The target was a helix-turn-helix transcriptional regulator from Frankiaceae: MTGVTGRLLSLGDVAALLVETSPTGTISRQTADAITRRKGFPDPVTRTAAGRLWDEEQVRAWIAEHRRPPEAPPDTGPLR

The starting antibody Fv, with VH and VL each numbered sequentially, was: VH: QVQLQQSGPELVRPGASVKMSCKASGYFFTFYIMHWVKQRPGQALEWIGMIRVRRGQTTLNQKFRGKATLNVDKSSNTAYMQLSSLTSEDSAVYYCARGIFGFDYWGQGTTLTVSS VL: DIQMTQSPASLSASVGETVTITCRASENIGDNLTWYQQKQGKSPQLLVYNAKNLFEGVPSRFSGSGSGTQFSLKINSLQPEDFGGYFCQHDKSLPWTFGGGTKLEVK

The predicted pose of the binder on its target:
Amino acid sequence: MTGVTGRLLSLGDVAALLVETSPTGTISRQTADAITRRKGFPDPVTRTAAGRLWDEEQVRAWIAEHRRPPEAPPDTGPLR
Amino acid sequence: QVQLQQSGPELVRPGASVKMSCKASGYFFTFYIMHWVKQRPGQALEWIGMIRVRRGQTTLNQKFRGKATLNVDKSSNTAYMQLSSLTSEDSAVYYCARGIFGFDYWGQGTTLTVSS
Amino acid sequence: DIQMTQSPASLSASVGETVTITCRASENIGDNLTWYQQKQGKSPQLLVYNAKNLFEGVPSRFSGSGSGTQFSLKINSLQPEDFGGYFCQHDKSLPWTFGGGTKLEVK
Repeated sequence: MTGVTGRLLSLGDVAALLVETSPTGTISRQTADAITRRKGFPDPVTRTAAGRLWDEEQVRAWIAEHRRPPEAPPDTGPLR
Repeated sequence: QVQLQQSGPELVRPGASVKMSCKASGYFFTFYIMHWVKQRPGQALEWIGMIRVRRGQTTLNQKFRGKATLNVDKSSNTAYMQLSSLTSEDSAVYYCARGIFGFDYWGQGTTLTVSS
Repeated sequence: DIQMTQSPASLSASVGETVTITCRASENIGDNLTWYQQKQGKSPQLLVYNAKNLFEGVPSRFSGSGSGTQFSLKINSLQPEDFGGYFCQHDKSLPWTFGGGTKLEVK
């Protein structure tokens, strides 16, 4: 497994990436936490008193593999 | 340290337009959605709309279609809202707010006064 | 649109008392309910998200409860800094809407 390749993400940052393609832009904390604990989700690269931190590039790679964006609005750059 | 710094108060005449700003710092601006909220005294707060910063994609409350326009400048970490065809009903404090688990950080508000 | 009905509109209490503020949604919103505090002349501050999760730095004397259509914010052993405005907000479906607010005043 490669080392840290990008910025370090909190659970809130991971949740923000997860809902980027969501129709409402919301996700419960319980759901975000559950997703980060799924088999195959990247392991945290470190833990602090404030919580777990993840490598941005690993999280984005996981999202690209496991979550398709919903249909994008007609005139903005869709994520696919 | 998450901070949303809004532009200063505005005094404008009916029929004019105004553009206010919300400069973000202390977090990954392009990851989040920016929301805008209107507050008038004695009334419930009103959600104006949101913009997905990375894509510039907006969703407005139907009540504000044709009134509000939302934009972002990713290079300066700044969100913008323009209000057009101003009337006294537009006099309010306007907030930008970041959302993920609720609206966790708010700007200090921009007071708009529309006066003849 | 989902309507949020908040009660009471105002409430008087003394330091050390325990108070409860309620919020009702016009339809089932699950746990998609957020509570804010707003002091006079200040921006709102997040207290509780997803019905019951305390935001970072919020004292444990605050607690949220409820699901579906009925929600409560409880403040145990009121402190002087707790007086001010409180309001709820849902994020179940667009548009987001807010409760009318509760003004908590010192008796």

None of these antibodies was made or assayed; all structures and binding effects were predicted.

The model suggested that VH I33Y+R54Y+Q57Y left affinity far lower than at the start. VH I33 had rested against target G25, VH R54 had formed a salt bridge with target E20, and VH Q57 had grazed target P73. The design could not be placed reliably, so any crowding by the tyrosines remained conjecture.

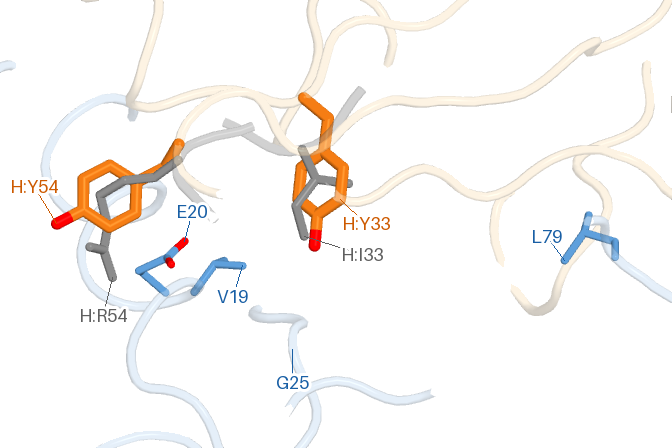
VH I33Y+R54Y near target V19, E20 and G25, with old side chains gray, new ones orange and target residues blue. Dashes in these pictures mark polar contacts in a single prediction; the description keeps to bonds found in a majority of the models.

For VH I100V with VL Y49R+N50S, predicted binding worsened sharply. VH I100 had lain against target A15 and A16, while VL Y49 and N50 had hydrogen-bonded to target R29. No dependable complex emerged, although an arginine at VL 49 might have repelled the target arginine.

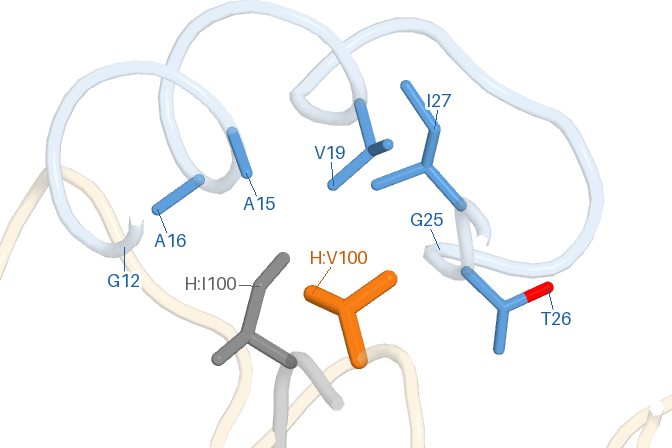
VH I100V, overlaid on the earlier pose, near target A15 and A16.

The VH F28Y+Y32R+F101M design was a far weaker predicted binder than the running best. VH F28 had covered target R7, L9 and D13; VH Y32 had hydrogen-bonded to target G12 and D13; and VH F101 had nestled among target A15, I27, S28, R29 and A32. The new geometry was uncertain, but lost aromatic packing was a plausible cost.

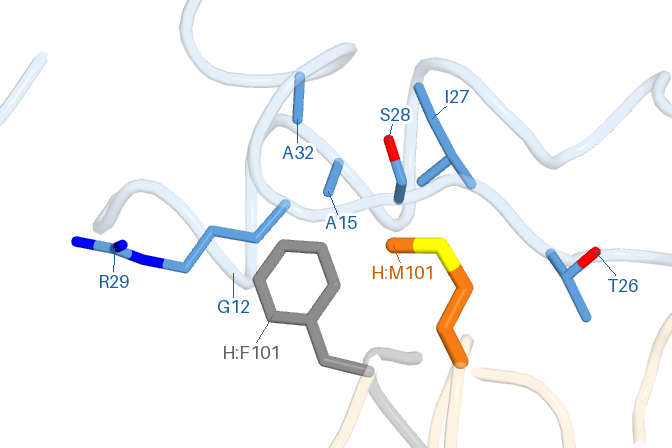
VH F101M, overlaid on the earlier pose, near target A15, I27, R29 and A32.

Modelling indicated that VH Y32K+I33R with VL D31F left affinity much lower. VL D31 had only brushed target Q30, whereas the VH replacements put long cations where uncharged side chains had met target A16 and G25. Burying those charges may have been costly, though no trustworthy arrangement was found.

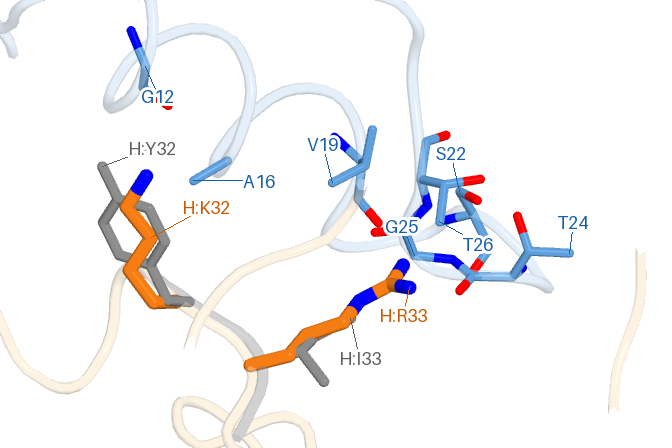
VH Y32K+I33R, overlaid on the earlier pose, near target G12, A16 and G25.

With VH T30N+I100M and VL N50R, computed binding deteriorated greatly. VH T30 had made no lasting contact, so the likelier causes were a longer side chain against target A15 and A16 or a positive charge beside target R29. The complex was too uncertain to distinguish them.

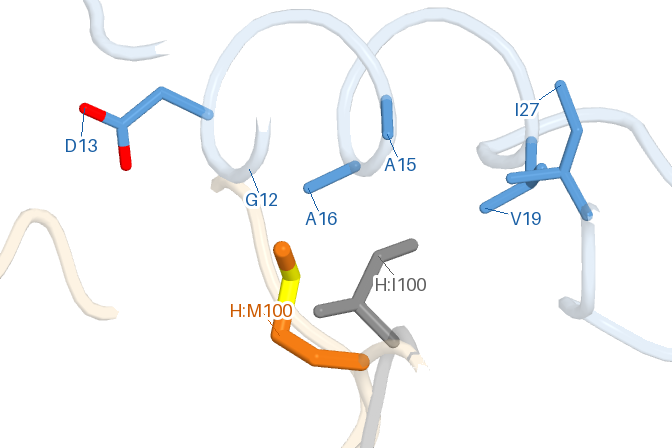
VH I100M, overlaid on the earlier pose, near target A15, A16 and V19.

The design carrying VH G99S+I100V and VL N53D was a stronger predicted binder and became the running best. In CDR-H3, VH S99 grazed target G25, while the smaller VH V100 stayed against target A15 and formed a main-chain hydrogen bond with target I27. That bond may have offset the lost contacts of VL N50 with target R29 and VL D91 with target T26. VL D53 had no persistent partner.

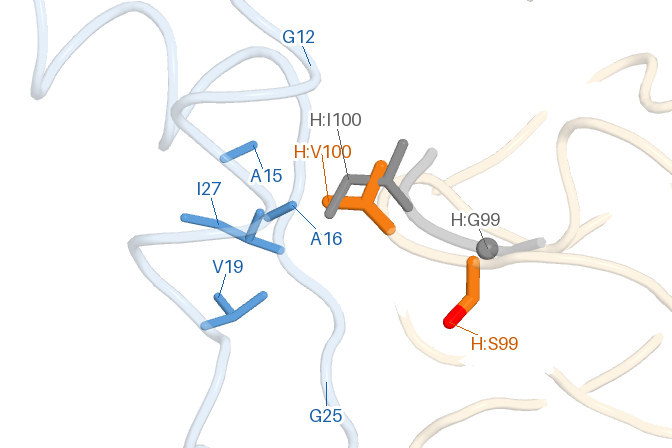
VH G99S+I100V near target A15, G25 and I27.

The model suggested that VH I33P with VL K92E+W96Y left affinity about where it was. VH P33 loosened the contact with target G25, VL E92 stayed peripheral, and the VL Y96 hydroxyl offered a hydrogen bond to the target T24 backbone. VH S99 also bonded to the backbone of target G25. Gains and losses may have cancelled, and the design was not kept.

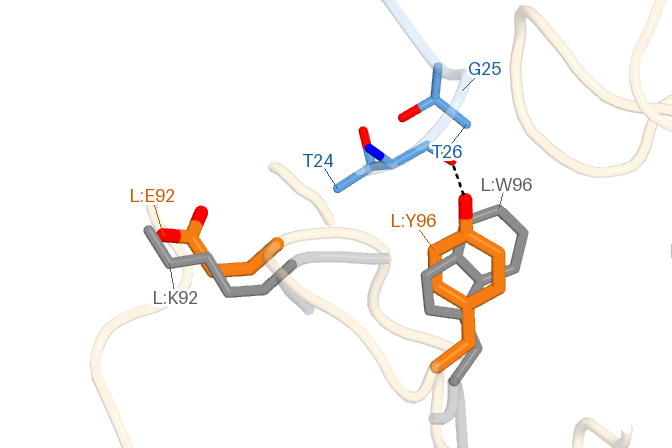
VL K92E+W96Y near target T24, G25 and T26.

For VH R54G+G102A+F103M with VL K92E, expected binding worsened markedly. Glycine removed the salt bridge to target E20, and VH R52 lost its bond to the target P23 backbone, although VH R55 reached the backbone of target E20. VH 102 and 103 made no sustained target contact, so any effect there was presumably indirect, perhaps through loop shape.

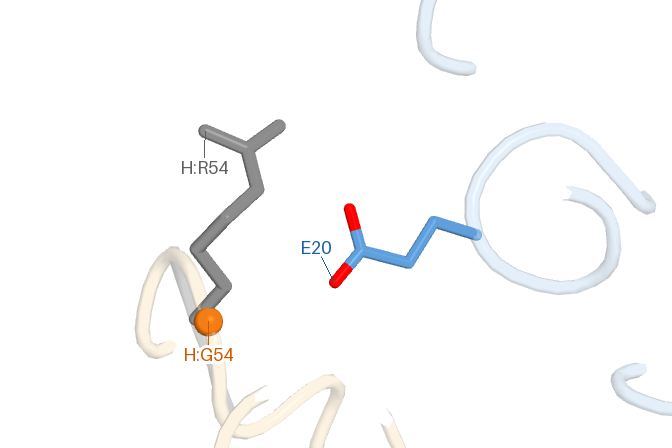
VH R54G near target E20, with the old binder overlaid on the new pose.

The VH R52M+R54P+F101R design, set against the running best, was a much weaker predicted binder with no well-defined position. Methionine could not reproduce the hydrogen bonds of VH R52 to the backbone of target E20, S22 and P23, and proline could not form a salt bridge. Arginine probably also suited the largely nonpolar site of VH F101 poorly.

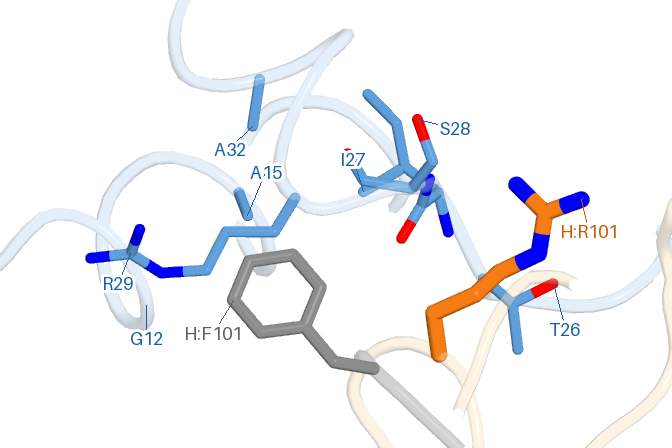
VH F101R, overlaid on the earlier pose, near target A15, I27 and R29.

According to the model, VH F31H+R54H with VL Y49W+N50S left affinity far lower. VH F31 had lain across target R7, L9, D13 and L17, and the more polar histidine may have matched those leucines badly. Contacts with target E20 and R29 were also at stake, but no reliable structure separated these effects.

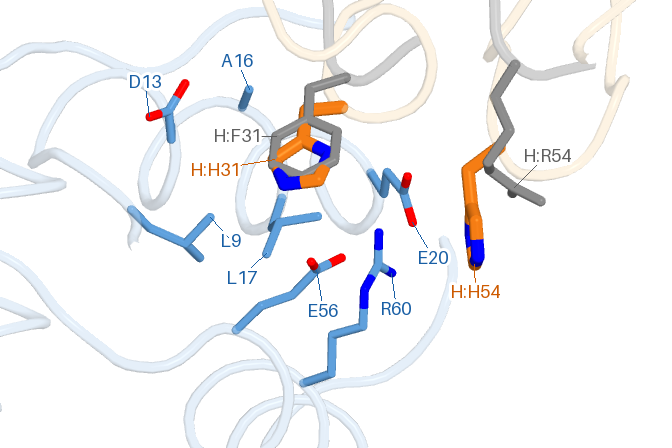
VH F31H+R54H near target L9, D13, L17 and E20.

With VH I33P+F103L and VL K52D+K92E, predicted binding improved, and all four replacements were carried forward. None made more than glancing contact. Elsewhere, VH M50 settled against target T24, while target R29 gained a hydrogen bond from VL Y49 and a salt bridge with VL D53. Exchanging lysines for acids may have made VL more receptive to that arginine, though no replacement was isolated.

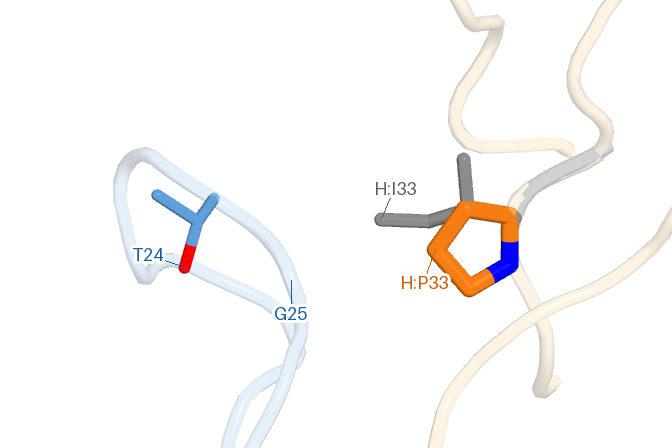
VH I33P near target T24 and G25.

The design combining VH S99Q+V100I with VL W96F was a weaker predicted binder than the running best. VH I100 retained target A15 and A16 but lacked valine's contact with target T26. VH Q99 still only skimmed the target loop, and VL F96 still leaned on target T26, so the contacts explained little of the decline.

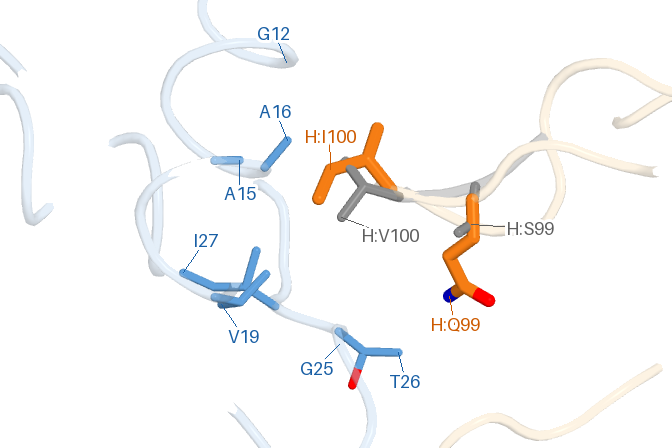
VH S99Q+V100I near target A15, A16, G25 and T26.

The model suggested that VH S99A with VL D53N+W96F left affinity essentially unchanged. Neutral VL N53 gave up the salt bridge to target R29, and the ring at VL 96 shifted from target T26 to T24. A backbone bond between VH V100 and target I27, and VL L94 packing against target T24, may have compensated. The running best was retained.

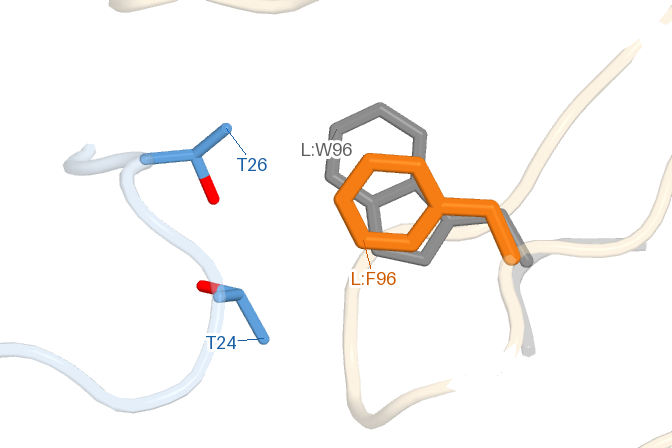
VL W96F near target T24 and T26.

For VH F28L+S99N+F101Y, computed binding worsened substantially, even though VH N99 bonded to the target G25 backbone. VH L28 no longer reached target L9, and VH Y101 lost target G12 and A32, suggesting little room for a hydroxyl. VH R54 also came close to the like charge of target R60, and VH M50 left target T24.

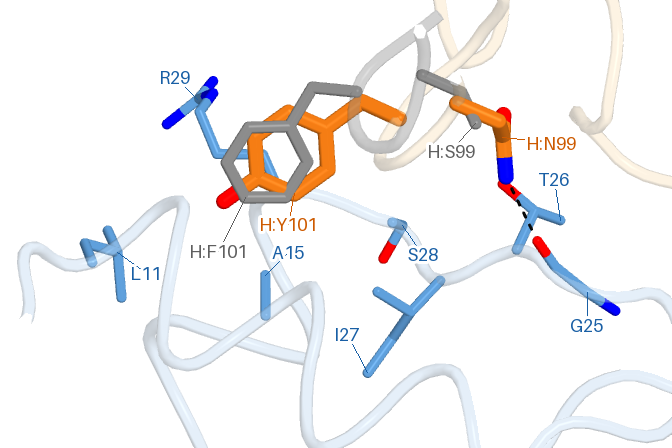
VH S99N+F101Y near target A15, G25, I27 and R29.

The design with VH S99Q+V100I and VL W96Y was a far weaker predicted binder. VH Q99 pressed against target T26, VL Y96 bonded to the target T24 backbone, and VH R55 paired with target E20. However, VH M50 lost target T24, VH F101 lost target G12, and VL D53 lost target R29. Both designs containing this bulkier VH pair fared worse, suggesting that it disturbed the fit.

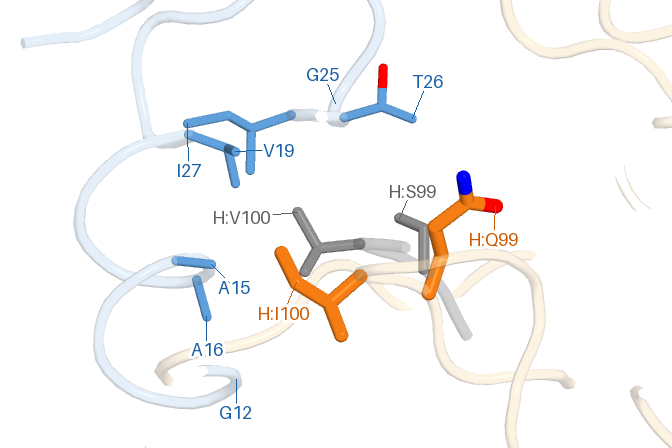
VH S99Q+V100I near target A15, A16, T26 and I27.

Modelling indicated that VH P33S+S99L with VL N50L+D53W left affinity far lower. VH P33 and S99 had skimmed the target loop around G25, VL N50 had rested against target S28, and VL D53 had formed a salt bridge with target R29. Tryptophan could not supply that charge pair, and the bulky nonpolar side chains may have crowded the target, but the complex was too poorly defined to confirm this.

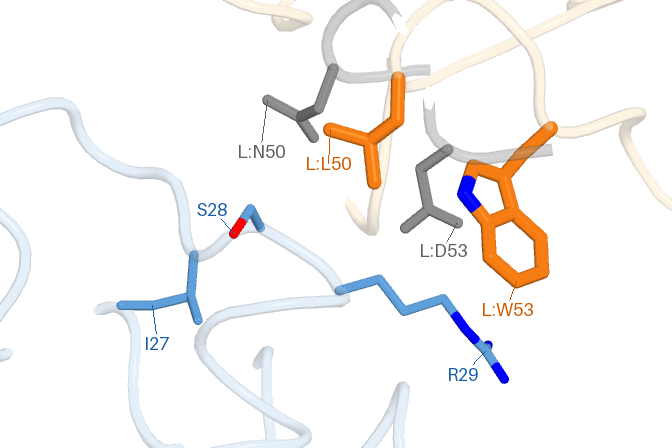
VL N50L+D53W near target I27, S28 and R29.

For VH R54G+R55S with VL W96Y, predicted binding improved, making this design the running best. The shortened VH residues made no stable contact, sacrificing the salt bridge to target E20. VL Y96 exchanged packing against target T26 for a bond to the target T24 backbone, while VH F31, P33 and M50 gained contacts with target E56, V19 and G25, respectively. Because VH R54G and VL W96Y had each appeared in poorer designs, their effects probably depended on context.

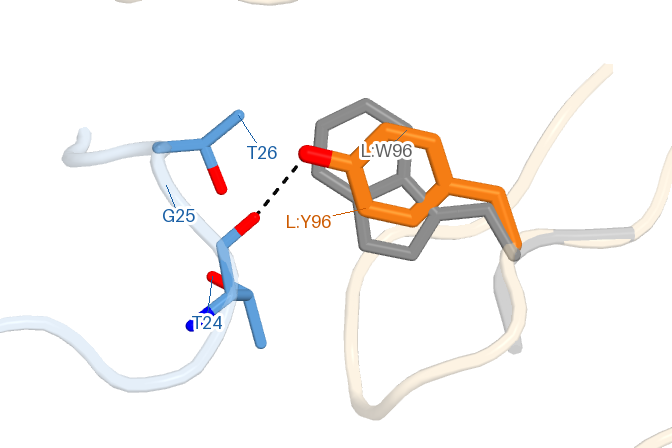
VL W96Y near target T24, G25 and T26, with the old binder overlaid on the new pose.

The best design overall carried VH I33P+R54G+R55S+G99S+I100V+F103L and VL K52D+N53D+K92E+W96Y. It was predicted to bind far better than the starting antibody, through a confidently modelled interface. Its sequence was: VH: QVQLQQSGPELVRPGASVKMSCKASGYFFTFYPMHWVKQRPGQALEWIGMIRVGSGQTTLNQKFRGKATLNVDKSSNTAYMQLSSLTSEDSAVYYCARSVFGLDYWGQGTTLTVSS VL: DIQMTQSPASLSASVGETVTITCRASENIGDNLTWYQQKQGKSPQLLVYNADDLFEGVPSRFSGSGSGTQFSLKINSLQPEDFGGYFCQHDESLPYTFGGGTKLEVK

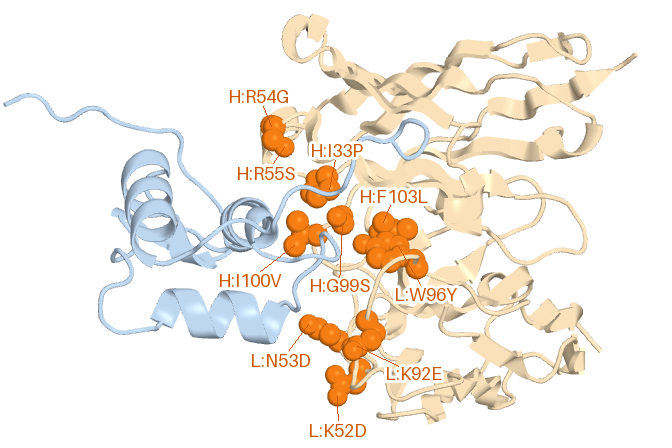
The whole final complex, with the target pale blue, the antibody pale orange and the side chains that differ from the start as orange spheres.

Taken together, the predictions favored an aromatic core in VH: F28 and F31 over the target patch around L9 and D13, Y32 hydrogen-bonded to target G12 and D13, and F101 among target A15, I27, R29 and A32. Beside it they favored compact side chains, with serine or alanine at VH 99 and valine at VH 100, whose backbone could pair with target I27. The backbone of the target loop was suited to hydrogen-bond donors, with VH R52 reaching target S22 and VL Y96 reaching target T24, supported by nonpolar packing from VH M50 and VL L94. Around target R29, the favored designs kept VL Y49 and carried a more acidic VL surface, although the salt bridge from VL D53, like that to target E20, appeared dispensable in some combinations.

The predictions disfavored designs that replaced the core aromatics, enlarged VH 99 beyond serine, put tyrosine or arginine at VH 33, or brought an arginine close to target R29. Because the replacements were made in groups, these preferences applied more firmly to the combinations than to any single residue.